The target is a bacteriophage protein.

Target sequence: MGFGVDKIDRQSWLVKFRRAKCQDTLDTMRDAAIRNYEGNIRVIADIVLAHEARETEIEKGMFCRIAR

The starting binder is an antibody Fv with a heavy chain (HC) and a light chain (LC), each numbered sequentially.

Starting sequences: VH: EVQLVESGGGLVQPGGSLRLSCAASGFTFSEYVIHWVRQAPGKGLEWVAATLASLGLITYADSVKGRFTISADTSKNTAYLQMNSLRAEDTAVYYCARDNPDGYNQLFYWGQGTLVTVSS VL: DIQMTQSPSSLSASVGDRVTITCRASQSILNFLAWYQQKPGKAPKLLIYSTSNLNSGVPSRFSGSRSGTDFTLTISSLQPEDFATYYCQQGYGPITFGQGTKVEIK

Predicted structure:
């Protein structure tokens, strides 16, 4: 079982958000993620920062690489 | 070394106000979640509020919404809890506490606490 | 709000005993469960974070485990300094604590 890295960290959220190809879908995914972790400020911070990174990828026609 | 020092506790009448301070040192203040947790005499722990200054994120317990305000002054490495419309049930020792990046919503460091007594 | 039901409320034990304290969450909280120790007049001290991770400086006789929504703190061999009140705490949503378990000398 592969739990070597937190699956709720910023990078993991970015991978999930890369399923969104447009802003409206991305915002819907962010809002659902935030509702799911209401009251967990640290997780919400990671969600917000990953959402911002994916916005930049959509706006510029690129995506940020996941360090592997 | 991480330190959290609460101050501002005291005796106040019902309906009054009091401002608590949590002076922090030994870490980059704005990057950690600061929590307030209270404990009524002889009772268990109750979470009150939290803030992450770097992103302006704030949450409150339902029991204090509308009466308490958490804030931070990053230039002074200090978090505040402004308590208004105080009630007898707000009587408690108030702790500030800090999280860690690898312990989501878990409280790794605690101050010594400051006593608030709400009594006629 | 997520309720944390802690049991027992108190227990008496002798030095050297194995002690278990349980905490049940009212819904799934994943691994966001912490255990704290508190002695009279002192702030709580974090023992276990994220269900089973031992905090720095905590003796290895303390351990944590999970089965679904049931969480357990175990002290493998109780020491004189372990007589205290223990709290579980979920961090999945808005933080809530169990009501506490007082561990007393028999």
């Amino acid at each position: 079982m592969g739990f070597g890295v937190d699956k709720i960290d910023r990078q993991s959220w970015l991978v999930k958000f890369r399923r969104a190809k447009c802003q409206d879908t991305l915002d819907t995914m962010r809002d659902a993620a935030i509702r799911n972790y209401e009251g967990n400020i640290r997780v919400i911070a990671d969600i917000v920062l990953a959402h911002e990174a994916r916005e930049t990828e959509i706006e510029k026609g690129m995506f940020c690489r996941i360090a592997r | 070394e991480v330190q959290l020092v609460e101050s501002g506790g005291g005796l106040v009448q019902p309906g009054g106000s009091l401002r608590l301070s949590c002076a922090a040192s030994g870490f980059t203040f704005s990057e950690y979640v600061i929590h307030w947790v209270r404990q009524a005499p002889g009772k268990g722990l109750e979470w009150v509020a939290a803030t992450l200054a770097s992103l302006g994120l704030i949450t409150y317990a339902d029991s204090v919404k509308g009466r308490f305000t958490i804030s931070a002054d990053t230039s002074k490495n200090t978090a505040y809890l402004q308590m208004n419309s105080l009630r007898a049930e707000d009587t408690a020792v108030y702790y500030c506490a800090r999280d860690n990046p690898d312990g989501y919503n878990q409280l790794f460091y605690w101050g010594q606490g400051t006593l608030v007594t709400v009594s006629s | 709000d997520i309720q944390m039901t802690q049991s027992p409320s108190s227990l008496s034990a002798s030095v050297g005993d194995r002690v278990t304290i349980t905490c049940r969450a009212s819904q799934s909280i994943l691994n966001f469960l912490a255990w704290y120790q508190q002695k009279p007049g002192k702030a709580p001290k974090l023992l276990i974070y994220s269900t089973s991770n031992l905090n720095s400086g905590v003796p290895s006789r303390f351990s944590g485990s999970r089965s679904g929504t049931d969480f357990t703190l175990t002290i493998s061999s109780l020491q004189p300094e372990d007589f205290a009140t223990y709290y579980c705490q979920q961090g999945y949503g808005p933080i809530t604590f169990g009501q506490g378990t007082k561990v007393e000398i028999k």

The site centres on target residues 37 to 45, where a loop runs into a helix, together with Ile8 near the amino terminus. Binder residues below carry HC or LC; all others are the target's. Every structure and outcome here is a computer prediction, with nothing measured in a laboratory.

## Mutant 1

What does changing HC Pro101 to Arg do?

Result: Predicted binding is unchanged. The proline only grazes Arg42. Arginine brings a like charge near that residue, but any repulsion appears to cost little.

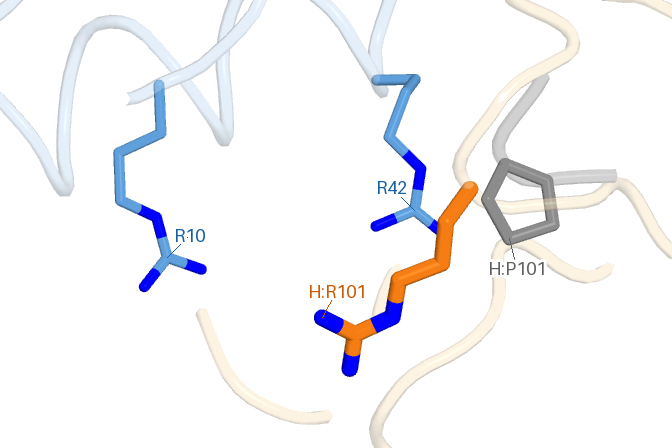
HC Pro101 to Arg with Arg10 and Arg42, showing the old side chain in gray, the new in orange and target residues in blue. These views use one predicted model apiece and draw its polar contacts as dashes; the text follows the consensus of the predictions, so the two can differ.

## Mutant 2

How does LC Phe32 to Tyr fare alongside LC Tyr92 to Leu?

Result: The pair is predicted to be tolerated. Either ring at LC 32 rests against Ile8. LC 92 gives up its packing on Tyr37, while its backbone gains a hydrogen bond to Asn40, perhaps an even trade.

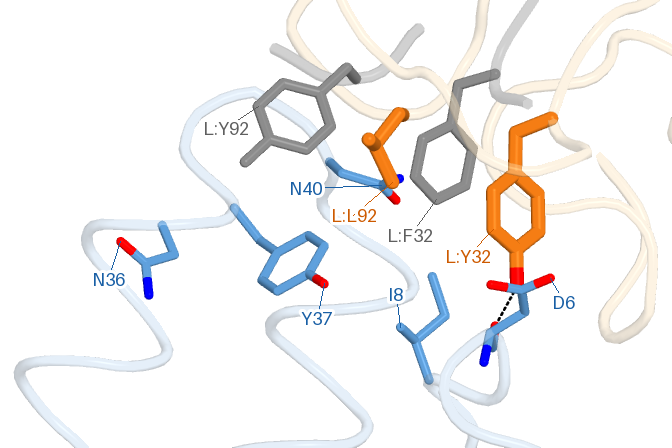
LC Phe32 to Tyr and LC Tyr92 to Leu, with Ile8, Tyr37 and Asn40.

## Mutant 3

Does HC Ile58 to Arg make a difference?

Result: The prediction stays level. Both residues only brush Ile41, so this side chain probably contributes little.

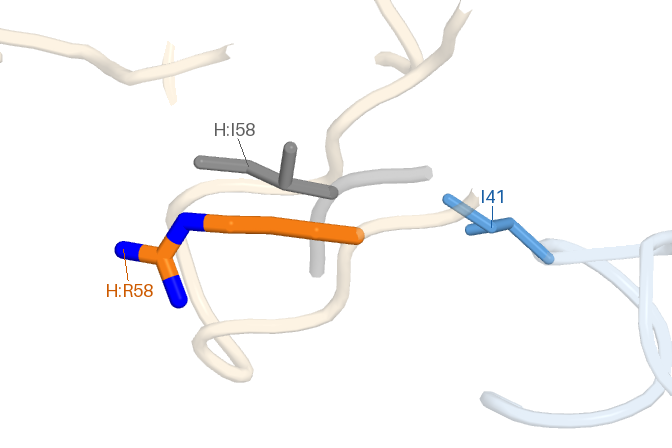
HC Ile58 to Arg, with Ile41.

## Mutant 4

What follows from LC Pro94 to Val?

Result: Predicted binding is about the same. Proline sits against Gly39, whereas valine merely skims Glu38 and Gly39, and HC Thr59 loses contact with Ile41. Neither lost contact seems essential.

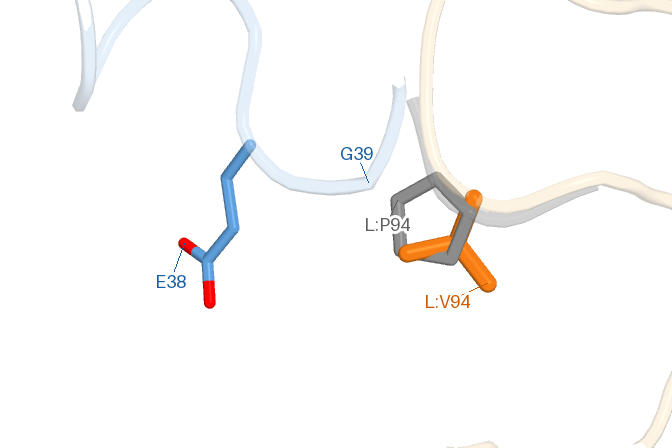
LC Pro94 to Val, with Glu38 and Gly39.

## Mutant 5

What about LC Gly93 to Arg?

Result: The mutant is a comparable predicted binder. Glycine hardly reaches Glu38 and Gly39; arginine hydrogen-bonds to the Asn36 backbone. A new hydrogen bond need not pay, since it often just replaces one to water.

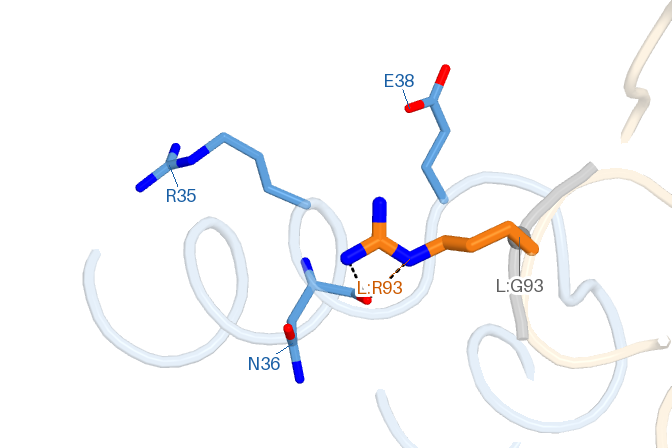
LC Gly93 to Arg, with Arg35, Asn36 and Glu38.

## Mutant 6

How does HC Val33 to Trp compare?

Result: It is predicted to be severely damaging, and no reliable pose emerges. Valine makes a hydrophobic contact with Ile41, and the much larger indole probably cannot fit there.

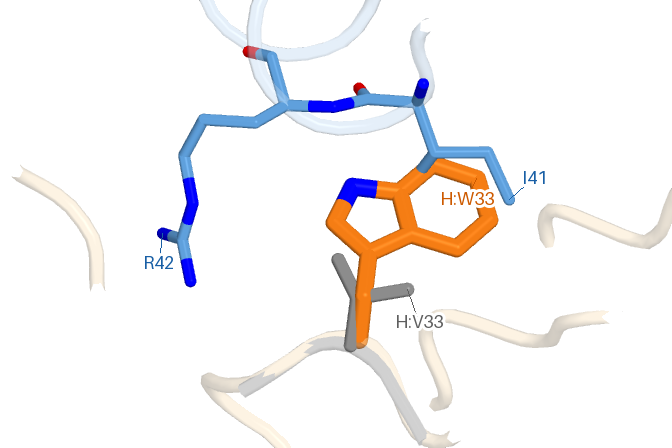
HC Val33 to Trp, laid onto the earlier design's pose, with Ile41 and Arg42.

## Mutant 7

What happens with LC Tyr92 to Lys?

Result: This is a better predicted binder and becomes the current lead. Lysine keeps the contact tyrosine makes with Tyr37 and adds a hydrogen bond to the Asn36 backbone. Its long carbon chain and terminal amine may suit a spot offering both a ring and a carbonyl.

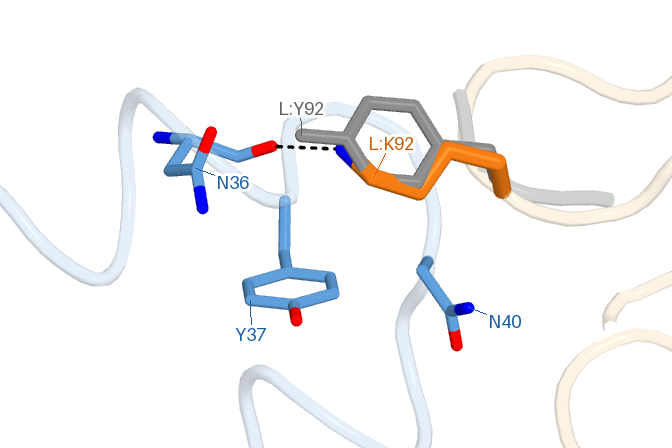
LC Tyr92 to Lys, with Asn36, Tyr37 and Asn40.

## Mutant 8

Where does LC Asn31 to Phe leave the design?

Result: It draws level with the current lead in the prediction. A hydrogen bond to Asp6 gives way to packing on Phe3 and Gly4, and HC Tyr104 picks up Val5. This edge seems to accept polar or nonpolar partners.

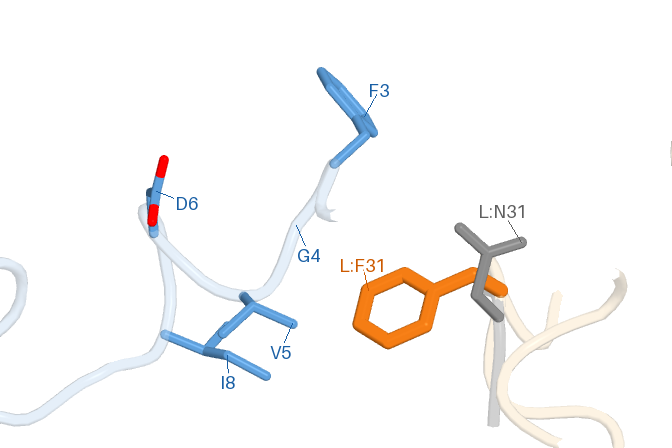
LC Asn31 to Phe, with Phe3, Gly4 and Asp6.

## Mutant 9

What is the effect of LC Gly91 to Thr?

Result: Predicted binding is reduced. The backbone still hydrogen-bonds to Asn40, but the heavy chain's contacts shift. HC Asn105 trades its Gly39 backbone bond and Asn40 packing for a hydrogen bond to Asn40, and HC Tyr104 loses its hydrogen bond to Asp46. The added side chain may crowd that neighbouring loop.

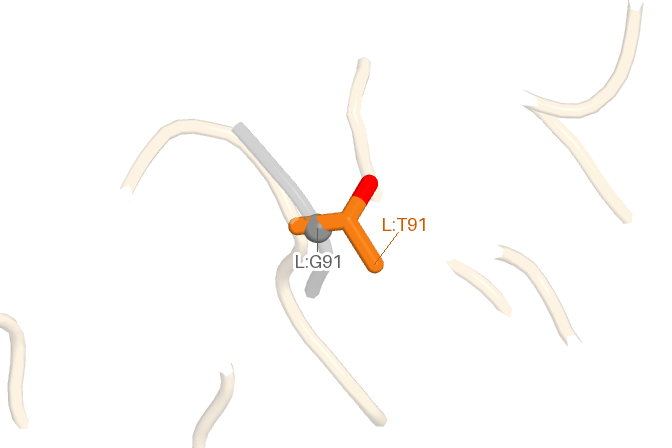
LC Gly91 to Thr, with no target residue close enough to draw.

## Mutant 10

How do HC Val33 to Tyr and HC Pro101 to Gln fare together?

Result: They come out far behind in the prediction, without a trustworthy pose. A bulky ring replacing valine beside Ile41 is the likelier cause, given mutants 1 and 6, though neither change is tested alone.

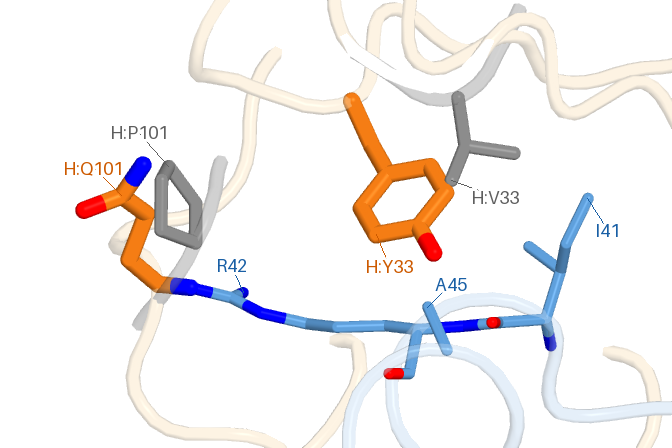
HC Val33 to Tyr and HC Pro101 to Gln, with Ile41, Arg42 and Ala45.

## Mutant 11

And HC Pro101 to Lys?

Result: The change is predicted to be tolerated. Lysine lies against Arg42, which proline scarcely meets. New hydrogen bonds link HC Gly103 to Asn40, HC Tyr104 to Asp6 and LC Asn31 to Gly4, while other residues lose packing on Ile41, Arg42 and Ile44. Gains and losses may cancel.

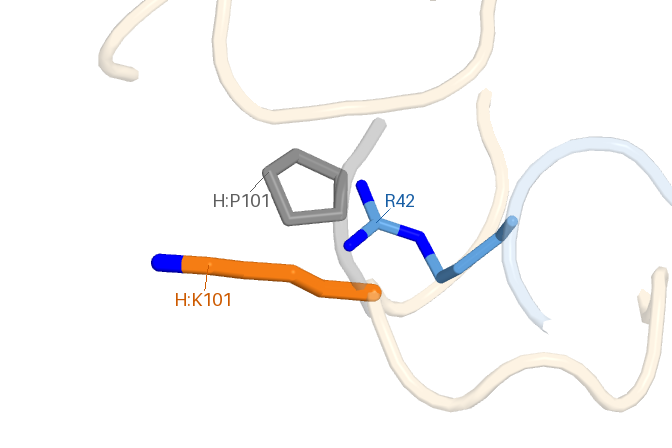
HC Pro101 to Lys, with Arg42.

## Mutant 12

What comes of LC Lys92 to Phe with LC Pro94 to Lys?

Result: Predicted binding holds steady. Phenylalanine keeps the Tyr37 contact and swaps the Asn36 bond for one from its own backbone to Asn40. LC 94 goes from packing on Gly39 to skirting it and Glu38. The Asn36 bond therefore looks replaceable, at least in this combination.

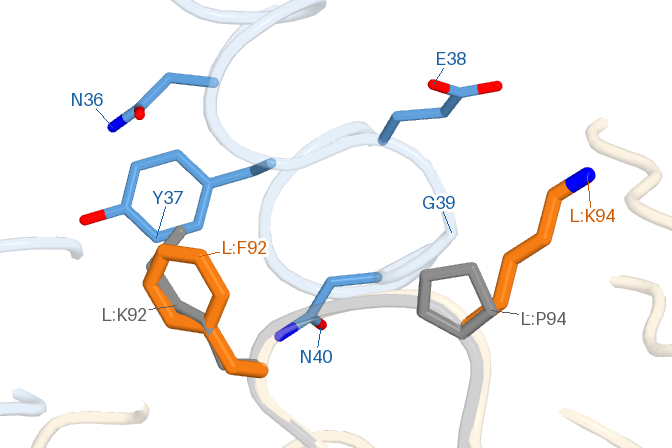
LC Lys92 to Phe and LC Pro94 to Lys, with Asn36, Tyr37, Glu38, Gly39 and Asn40.

## Mutant 13

What if HC Leu57 to Val is paired with HC Asn100 to Tyr?

Result: The mutant is a much poorer predicted binder. The shorter valine keeps Ile41 but loses Ile44 and Ala45, and HC Leu55 leaves Leu49. HC 100, formerly just brushing Arg42, now meets Met1, and LC Lys92 gains a bond to Asn36. Reduced hydrophobic cover of the helix could be responsible, but so could the bulky tyrosine.

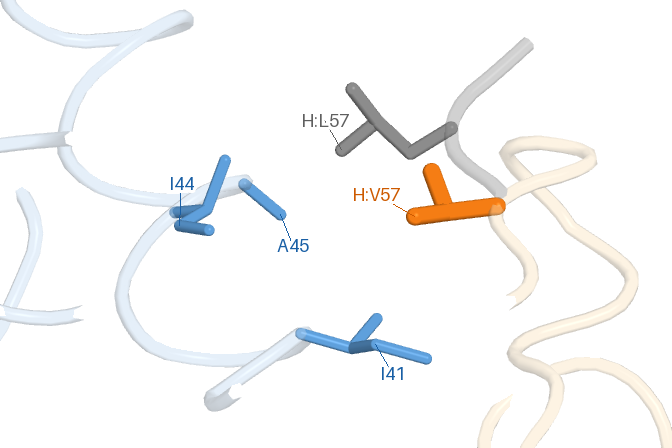
HC Leu57 to Val, with Ile41, Ile44 and Ala45.

## Mutant 14

How does HC Asn105 to Glu play out?

Result: It is predicted to impair binding. Glutamate retains the Asn40 packing, adds Ile41, and exchanges the Gly39 backbone bond for bonds to the Ile41 and Arg42 backbone. These contacts do not explain the drop; shielding a charged group from water may be the cost.

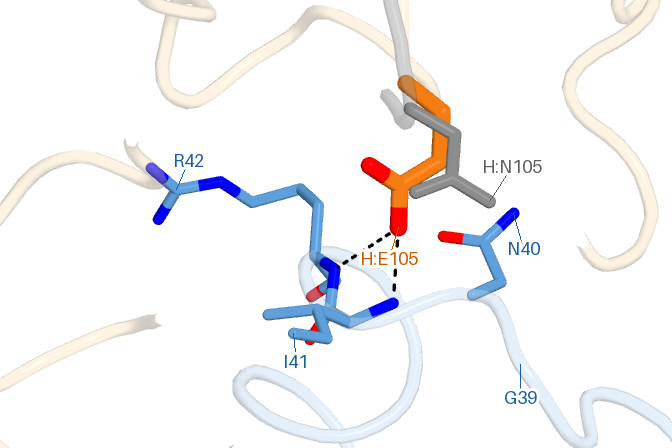
HC Asn105 to Glu, with Gly39, Asn40, Ile41 and Arg42.

## Mutant 15

What do HC Asp99 to Trp and HC Tyr104 to Leu do?

Result: Predicted binding is sharply reduced, and no dependable pose is found. In the current lead, the aspartate forms a salt bridge with Arg42, while the tyrosine contacts Ile8, Arg42 and Val43 and hydrogen-bonds to Asp46. Neither replacement can supply those polar interactions, but the blame cannot be divided.

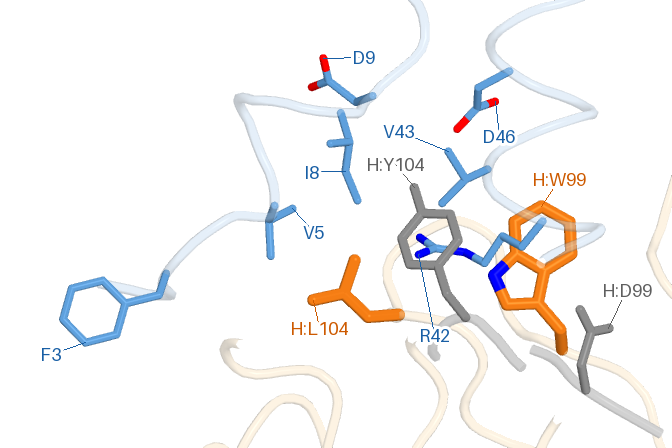
HC Asp99 to Trp and HC Tyr104 to Leu, with Ile8, Arg42, Val43 and Asp46.

## Mutant 16

How does HC Asn105 to Gln work out with LC Pro94 to Trp?

Result: The pair comes out ahead in the prediction and becomes the current lead. Glutamine stays against Asn40 without the Gly39 bond. Tryptophan extends proline's Gly39 contact to Glu38 and forms a backbone-to-backbone hydrogen bond with it.

The pose shifts: HC Leu52 moves from Ile41 to Arg42, HC Pro101 meets Arg42, HC Gly103 bonds to Asn40, and HC Leu55 leaves Ala45 and Leu49. A broad ring may suit this loop, but neither change can be credited alone.

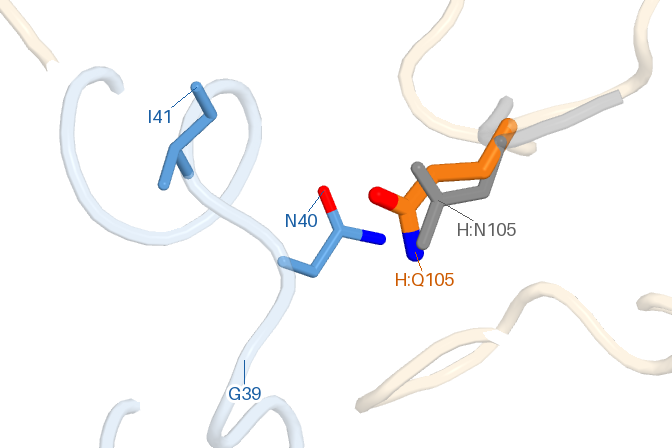
HC Asn105 to Gln, with Gly39, Asn40 and Ile41, and the old binder laid onto the new pose.

## What this target wants

The best design carries LC Tyr92 to Lys, LC Pro94 to Trp and HC Asn105 to Gln. It is a far better predicted binder than the start, with moderate confidence in its modelled interface.

Final sequences: VH: EVQLVESGGGLVQPGGSLRLSCAASGFTFSEYVIHWVRQAPGKGLEWVAATLASLGLITYADSVKGRFTISADTSKNTAYLQMNSLRAEDTAVYYCARDNPDGYQQLFYWGQGTLVTVSS VL: DIQMTQSPSSLSASVGDRVTITCRASQSILNFLAWYQQKPGKAPKLLIYSTSNLNSGVPSRFSGSRSGTDFTLTISSLQPEDFATYYCQQGKGWITFGQGTKVEIK

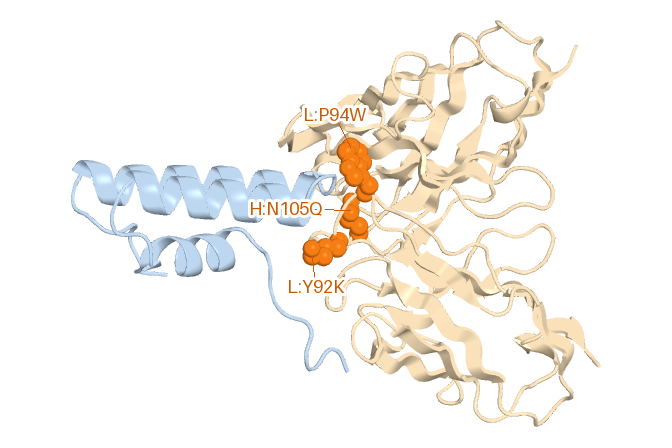
The whole final complex, with the target pale blue, the binder pale orange and side chains differing from the start as orange spheres.

The predictions favor a close fit along the target's Asn36 to Arg42 stretch. On the light chain, that means glycine at LC 91, a side chain reaching Tyr37 at LC 92, best supported for lysine, and tryptophan at LC 94 paired with a neutral glutamine at HC 105 against Asn40.

Around Ile41, they favor compact valine at HC 33 and keeping leucine at HC 57. Aromatic rings at HC 104 and LC 32 cover Ile8. HC Asp99 is prudent to retain, although its salt bridge is not seen in the final pose. LC 31, LC 93, HC 58 and HC 101 appear more forgiving.

The predictions disfavor large rings at HC 33, threonine at LC 91, glutamate at HC 105, and the paired changes tried at HC 57 and 100 and at HC 99 and 104.